Side-chain requirements of a minibinder for a bacterial substrate-binding domain

The surface that the binder covers combines an exposed β-strand edge, a largely hydrophobic helical face beside it, and a more polar patch bordered by a loop. It belongs to a substrate binding domain-containing protein from Gammaproteobacteria. All structures and binding effects described here are computed estimates that only experiments could confirm.

Target sequence: MVSFHIATMKRITCASPDYILEHGNPITPEQLSTHNCLLYRLAGRFFDQWEYSNHAETYKIKVESNRVSNDTDIVKRWAVTGKGIAYRSLIDIHSELNNGQLVQLLPNYQSPAVELHLICPSRKQVSPAVIAFRELLKNKLSEILSEAN

Starting binder, 92 residues: DLLAKMYNYLRQKGPGGAYDAAKAVLEILLEVKEELEEEFGFDAELEVVRDEDDDDDESEFRVRVYVHSKKNAKKLNRNSFTFRIRPRRRRQ

Co-folded model of the target and the binder:
Amino acid sequence: MVSFHIATMKRITCASPDYILEHGNPITPEQLSTHNCLLYRLAGRFFDQWEYSNHAETYKIKVESNRVSNDTDIVKRWAVTGKGIAYRSLIDIHSELNNGQLVQLLPNYQSPAVELHLICPSRKQVSPAVIAFRELLKNKLSEILSEAN
Amino acid sequence: DLLAKMYNYLRQKGPGGAYDAAKAVLEILLEVKEELEEEFGFDAELEVVRDEDDDDDESEFRVRVYVHSKKNAKKLNRNSFTFRIRPRRRRQ
Repeated sequence: MVSFHIATMKRITCASPDYILEHGNPITPEQLSTHNCLLYRLAGRFFDQWEYSNHAETYKIKVESNRVSNDTDIVKRWAVTGKGIAYRSLIDIHSELNNGQLVQLLPNYQSPAVELHLICPSRKQVSPAVIAFRELLKNKLSEILSEAN
Repeated sequence: DLLAKMYNYLRQKGPGGAYDAAKAVLEILLEVKEELEEEFGFDAELEVVRDEDDDDDESEFRVRVYVHSKKNAKKLNRNSFTFRIRPRRRRQ
């Protein structure tokens, strides 16, 4: 089995400027416990354990929400319209960060990135189609990810 | 619809930290598929694949790609490859 790395995608804690003006800007992960944190919910399960680190420590914060959805685009719309704080991959929110609809929070903390790989069963199966998919996808992602701050 | 299949997959495993990234990657893969099909004259089929080997705190999404010639319209399981999208593990 052969694996090719395509991209590493950061995850960003974010909210709208209006949310920040009304509710304040958390400066530590622990302060998220006093904010409305927007969540996905499927099959009775949440992703409500948000992870952060700095050069010294790692934090796992169980966040609270008054809004959950099984549609991630609805959760993003809530963040854009000032309903709470979201925890999103950069690839998902790059446009909203670039146009100011969303602002990064907790910029001095890092969260686990998301990795994208291409997997082939063997080197003999690295066909021209595999190469074309890898390179075009990599180029599109590089453009998107290089535009973000 | 591939997005509907991805959603149905998540109903059994629950949401993970990679879902929004995986959805965005799938949307870009559909663009890539269309561009490459037009340029090279092949047909590609994308399939969201369930991961049977993940840990409770780790979620992973796989999109398998099958490629075949439009002239020969045969399913080529040997010529498949997979995009894997998952959170990077962190040190405790």

The binder pairs its third strand with target residues 115 to 119 and lays its second helix against target F133, L136 and L137. Each step makes substitutions in the incumbent, the best binder so far, and is judged against it.

The first step changes P to V at position 15, a loop residue resting on target Y40, L42 and R45, and E to R at position 35, which touches target L136 and pairs with K140. The result is predicted to be deleterious. Valine only grazes target L42, while arginine keeps the L136 contact without the salt bridge. Either loss could be responsible.

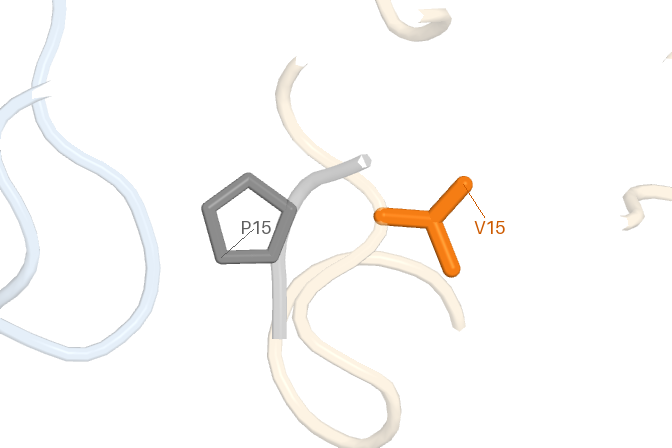
P to V at position 15, with the old binder laid onto the new pose, the old side chain gray and the new orange; target residues, blue in close-ups, are too distant to be drawn. Dashes in these pictures mark polar contacts in a single prediction; the text follows the consensus of the predictions, so the two can differ.

Step two changes F to I at position 81, which packs against target L118, V130 and F133, and R to Y at position 86, which pairs its backbone with target E115. A much weaker binder is expected. Isoleucine keeps those neighbours and tyrosine adds a hydrogen bond to target H117, so the contacts leave the drop largely unexplained.

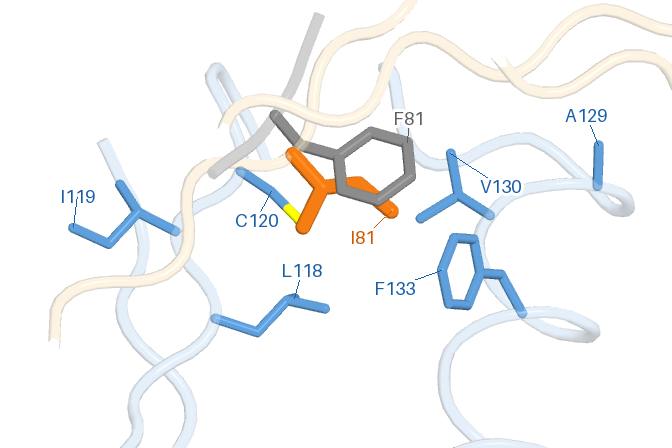
F to I at position 81, near target L118, V130 and F133.

Step three brings F to V at position 40, which grazes target A132, and R to I at position 90, which lies on target P112. The pair is predicted to be neutral, and the incumbent stays. Valine makes no steady contact, while isoleucine spreads onto target E51, Y52, S53 and S111. Extra peripheral contact evidently need not bring a net gain.

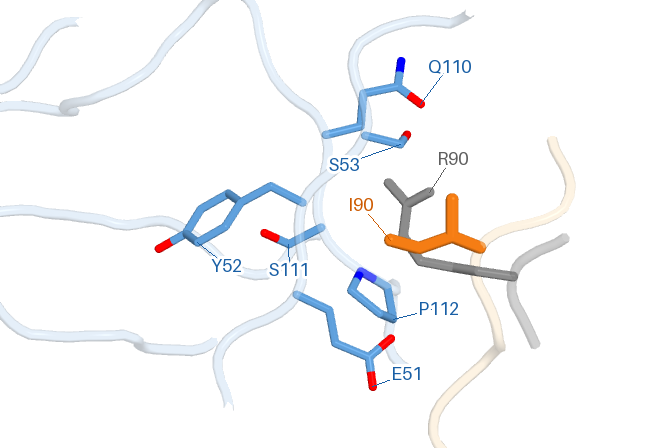
R to I at position 90, near target E51, Y52, S53, S111 and P112.

Step four changes G to A at position 17, whose backbone bonds to target R11, and T to V at position 82, whose backbone pairs with target I119. This is expected to help, and the design becomes the incumbent. Alanine gives up the hydrogen bond, valine keeps the pairing, and binder Y19 and A21 gain contacts with target L42 and M9, respectively. A stiffer loop or valine's preference for strands could explain the benefit.

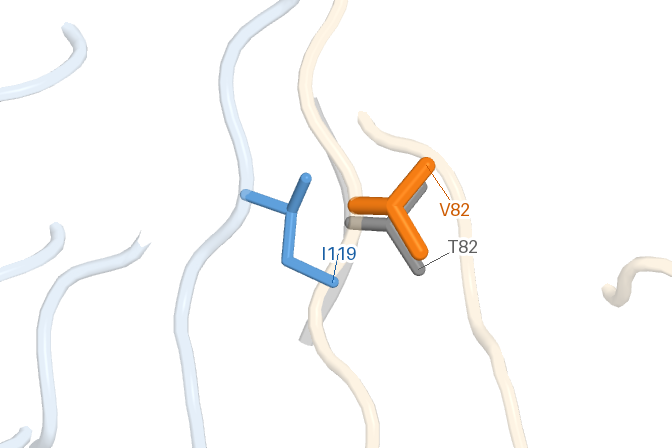
T to V at position 82, beside target I119.

Step five combines S to P at position 80, which brushes target P121, with F to V at position 81, now against target L118, C120, V130 and F133. The combination is predicted to be deleterious. Proline's contact is just as faint, and valine no longer reaches target F133, probably leaving the hydrophobic cluster underfilled.

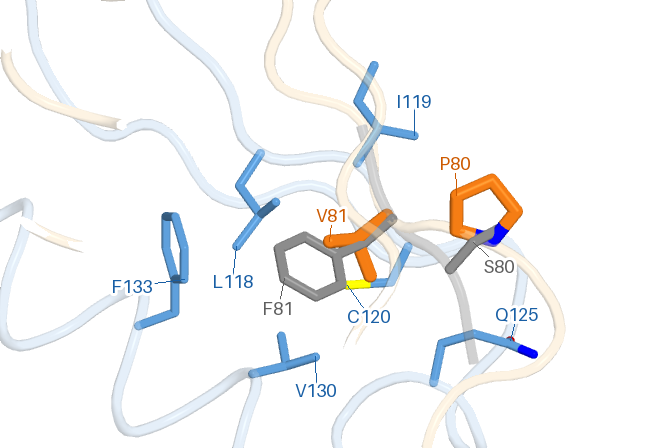
F to V at position 81 and S to P at position 80, near target L118, C120, V130 and F133.

In step six, A to I at position 21, a helix residue touching target M9, accompanies F to Y at position 81, in that same cluster. These are expected to hurt badly. Isoleucine adds contacts with target R11, S89 and V114, while tyrosine leaves target L118 and F133 and bonds to the backbone of Q125. Its hydroxyl may draw the ring out of place, though crowding at position 21 is also plausible.

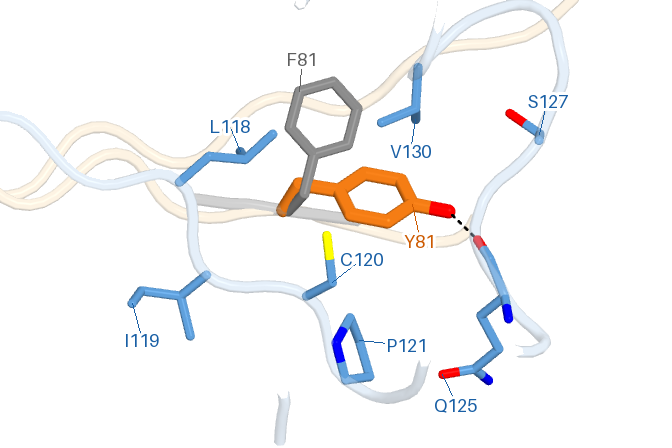
F to Y at position 81, near target C120, P121, Q125 and V130.

Step seven changes Y to E at position 19, which rests on target Y40, L42 and T72, and D to T at position 20, which forms salt bridges with target R11 and R88 and bonds to the S89 backbone. The variant is expected to be a weaker binder. Glutamate retains only target Y40, adding a hydrogen bond, and uncharged threonine makes little contact. The lost ring packing and charge pairing are both likely costs.

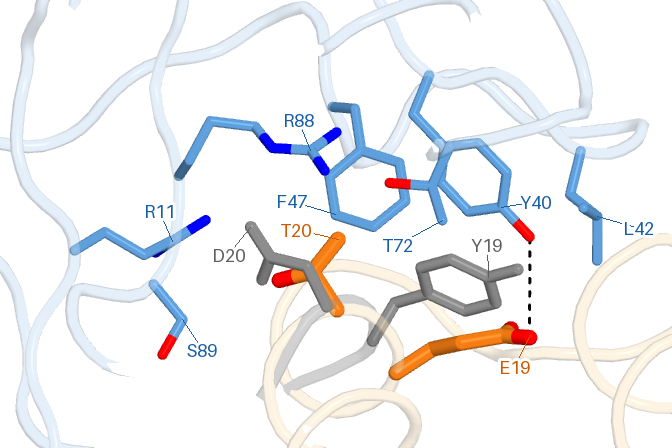
D to T at position 20 and Y to E at position 19, near target R11, Y40, L42, R88 and S89.

Step eight tries Y to L at position 19, on the patch around target Y40, and F to R at position 83, nestled among target I6, L116, L118, F133 and L137. The predicted effect is strongly deleterious. The pose shifts, leucine keeps only target T72, and arginine merely skims H117 and L118. A charge is probably ill suited to so hydrophobic a pocket.

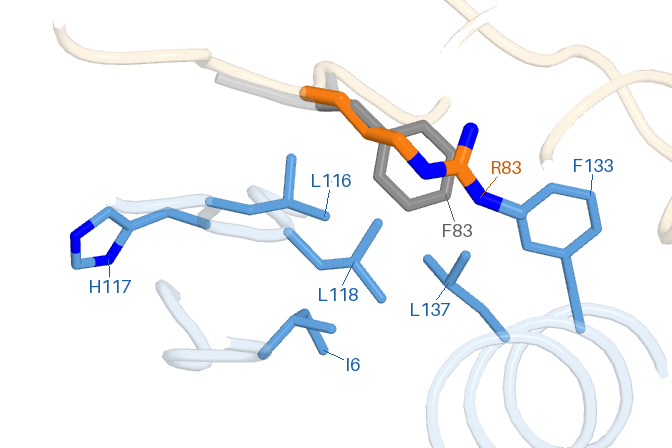
F to R at position 83, near target I6, L116, L118, F133 and L137.

Step nine changes G to A at position 14, lightly touching target L42, A43 and R45, and A to L at position 17, lightly touching target R11, F47 and V114. This is expected to hurt. Neither new residue holds a contact, and binder K13 and P15 lose contacts too, suggesting that the added bulk displaces the loop.

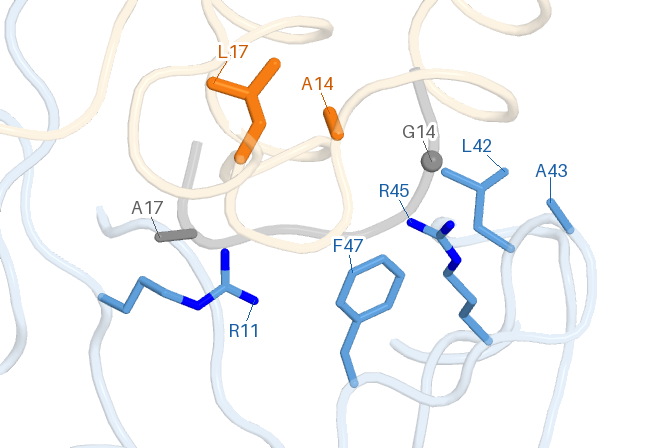
A to L at position 17 and G to A at position 14, near target R11, L42, R45 and F47.

Step ten pairs G to P at position 16, whose backbone bonds to target R11, with F to H at position 40, which grazes target A132. A weaker binder is predicted. Proline bonds to target Y40 and meets F47, but binder P15 loses packing, perhaps because the loop is reshaped. Histidine only brushes target L136.

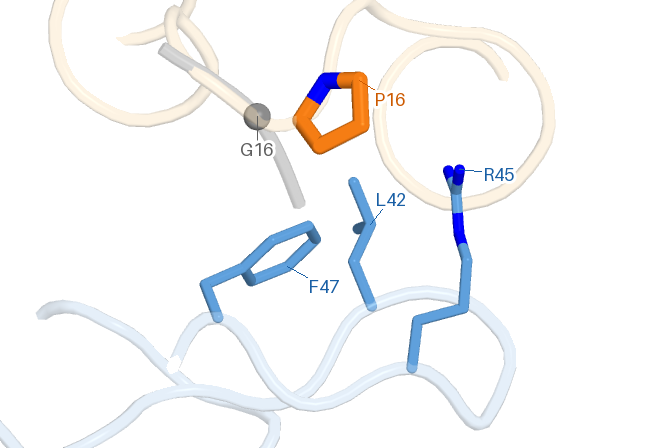
G to P at position 16, near target L42, R45 and F47.

Step eleven changes D to S at position 20, the partner of target R11 and R88, and E to P at position 31, in light contact with target K140. The changes are expected to hurt severely. Serine forms no salt bridges, and proline makes no steady contact and probably distorts the helix by removing a backbone hydrogen bond.

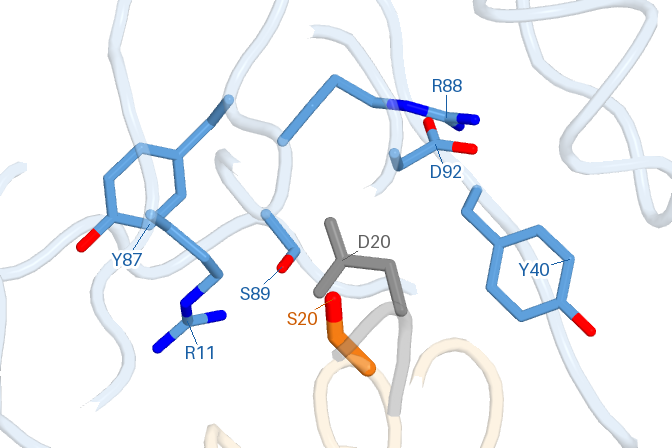
D to S at position 20, near target R11, R88, S89 and D92.

Step twelve makes R to A at position 11, a first-helix residue on target L42, and Q to N at position 92, which has no steady contact. The pair is predicted to be beneficial and is carried into a new incumbent. Alanine still touches target L42, and binder Y7 and L10 gain hydrogen bonds with target A43 and R45, respectively, although binder P15 loses packing. Removing a long, positive side chain near target R45 may let the helix settle better, but neither substitution is tested alone.

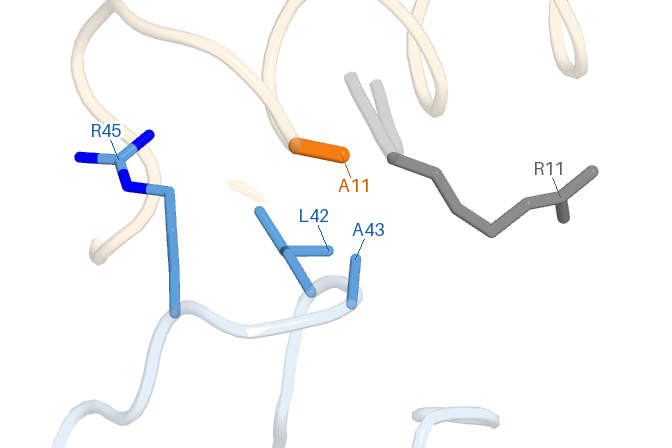
R to A at binder position 11, near target L42, A43 and R45.

Step thirteen combines L to F at position 36, which lies on target A132, F133 and L136, with F to V at position 81, on target L118, V130 and F133. A far weaker binder is expected. The new ring also reaches target A129, but valine again loses F133, and several hydrogen bonds to the target loop disappear. Added bulk at one position apparently fails to replace it at the other.

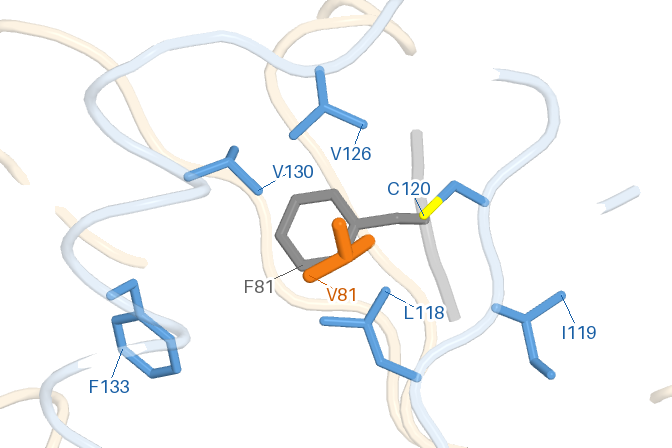
F to V at position 81, near target L118, V130 and F133.

Step fourteen repeats L to F at position 36, on the same helical face, with N to I at position 79, which grazes target Q125. This is predicted to be highly deleterious. Isoleucine makes only faint contacts, and phenylalanine again reaches target A129, while binder I28, K33 and E35 lose packing. The ring may wedge the helices apart.

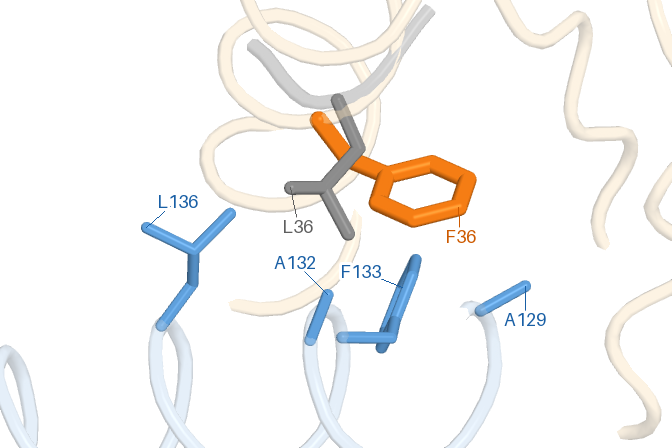
L to F at position 36, near target A129, A132, F133 and L136.

Step fifteen changes K to D at position 13, whose backbone bonds to target R45, and I to H at position 85, which packs against target M9 and L116. Together they are expected to hurt greatly. Aspartate loses the bond despite a charge that suits arginine, and histidine leaves both hydrophobic partners, probably because it is too polar for them.

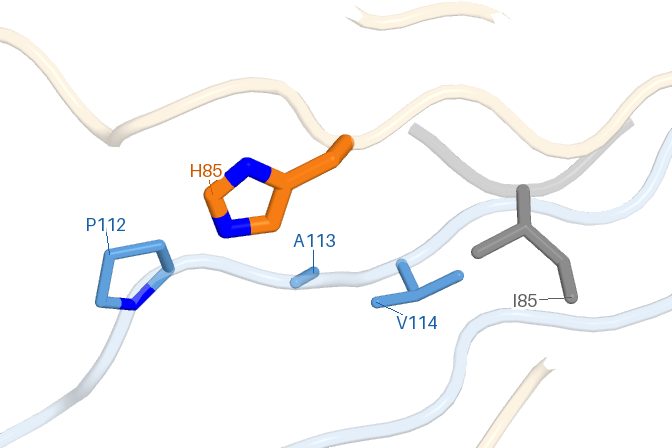
I to H at position 85, with the old binder laid onto the new pose, near target P112, A113 and V114.

Step sixteen joins G to P at position 16, now just brushing target L42, R45 and F47, with F to V at position 81, on target L118, V130 and F133. The prediction is a much weaker binder. Proline again engages target Y40 and F47, binder Y7 loses contacts with the target loop, and valine falls short of target F133. The loop and the hydrophobic cluster both seem disturbed.

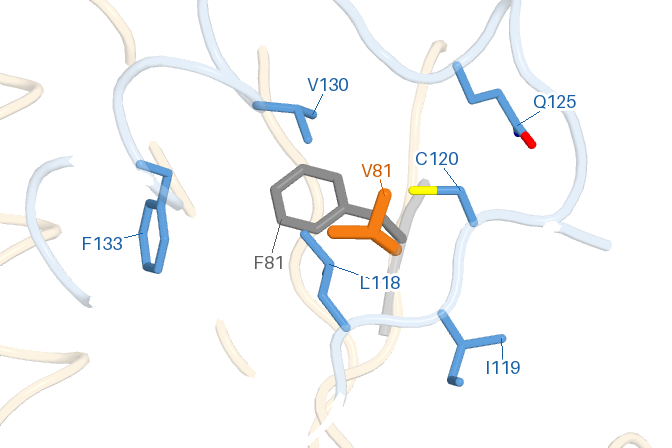
F to V at position 81, near target L118, C120, V130 and F133.

The best design is therefore the one from step twelve, which carries A at positions 11 and 17, V at 82 and N at 92. It is expected to be a stronger binder than the start, and its interface is confidently modelled.

Final binder: DLLAKMYNYLAQKGPGAAYDAAKAVLEILLEVKEELEEEFGFDAELEVVRDEDDDDDESEFRVRVYVHSKKNAKKLNRNSFVFRIRPRRRRN

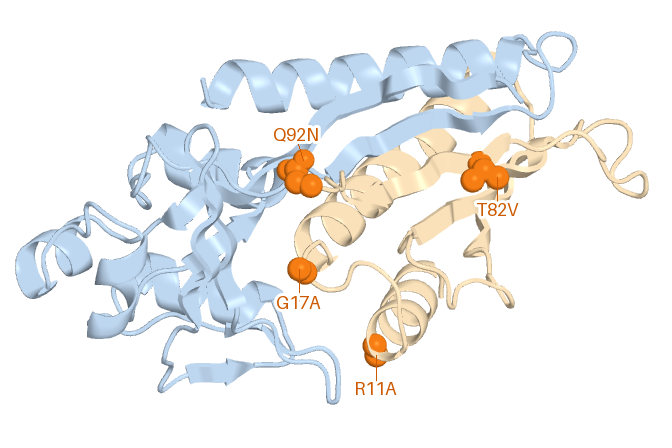
The final complex, with the target pale blue, the binder pale orange and side chains that differ from the start as orange spheres.

Because substitutions come in pairs, preferences at single positions remain inferences. The predictions favor a binder strand paired with target E115, H117 and I119, with phenylalanine at 81 and 83 and isoleucine at 85 covering the hydrophobic surface around target L116, L118 and F133. On the binder's second helix they favor leucine at 36, tyrosine at 19 against target Y40 and L42, aspartate at 20 facing target R88, and glutamate at 31 and 35 facing target K140. Near the target loop, small residues fare best, with alanine at binder positions 11 and 17 and glycine at 14 and 16. They disfavor smaller or more polar residues at 81, 83 and 85, extra bulk at 17, 21 or 36, loss of the acid at 20, and proline at 16 or 31.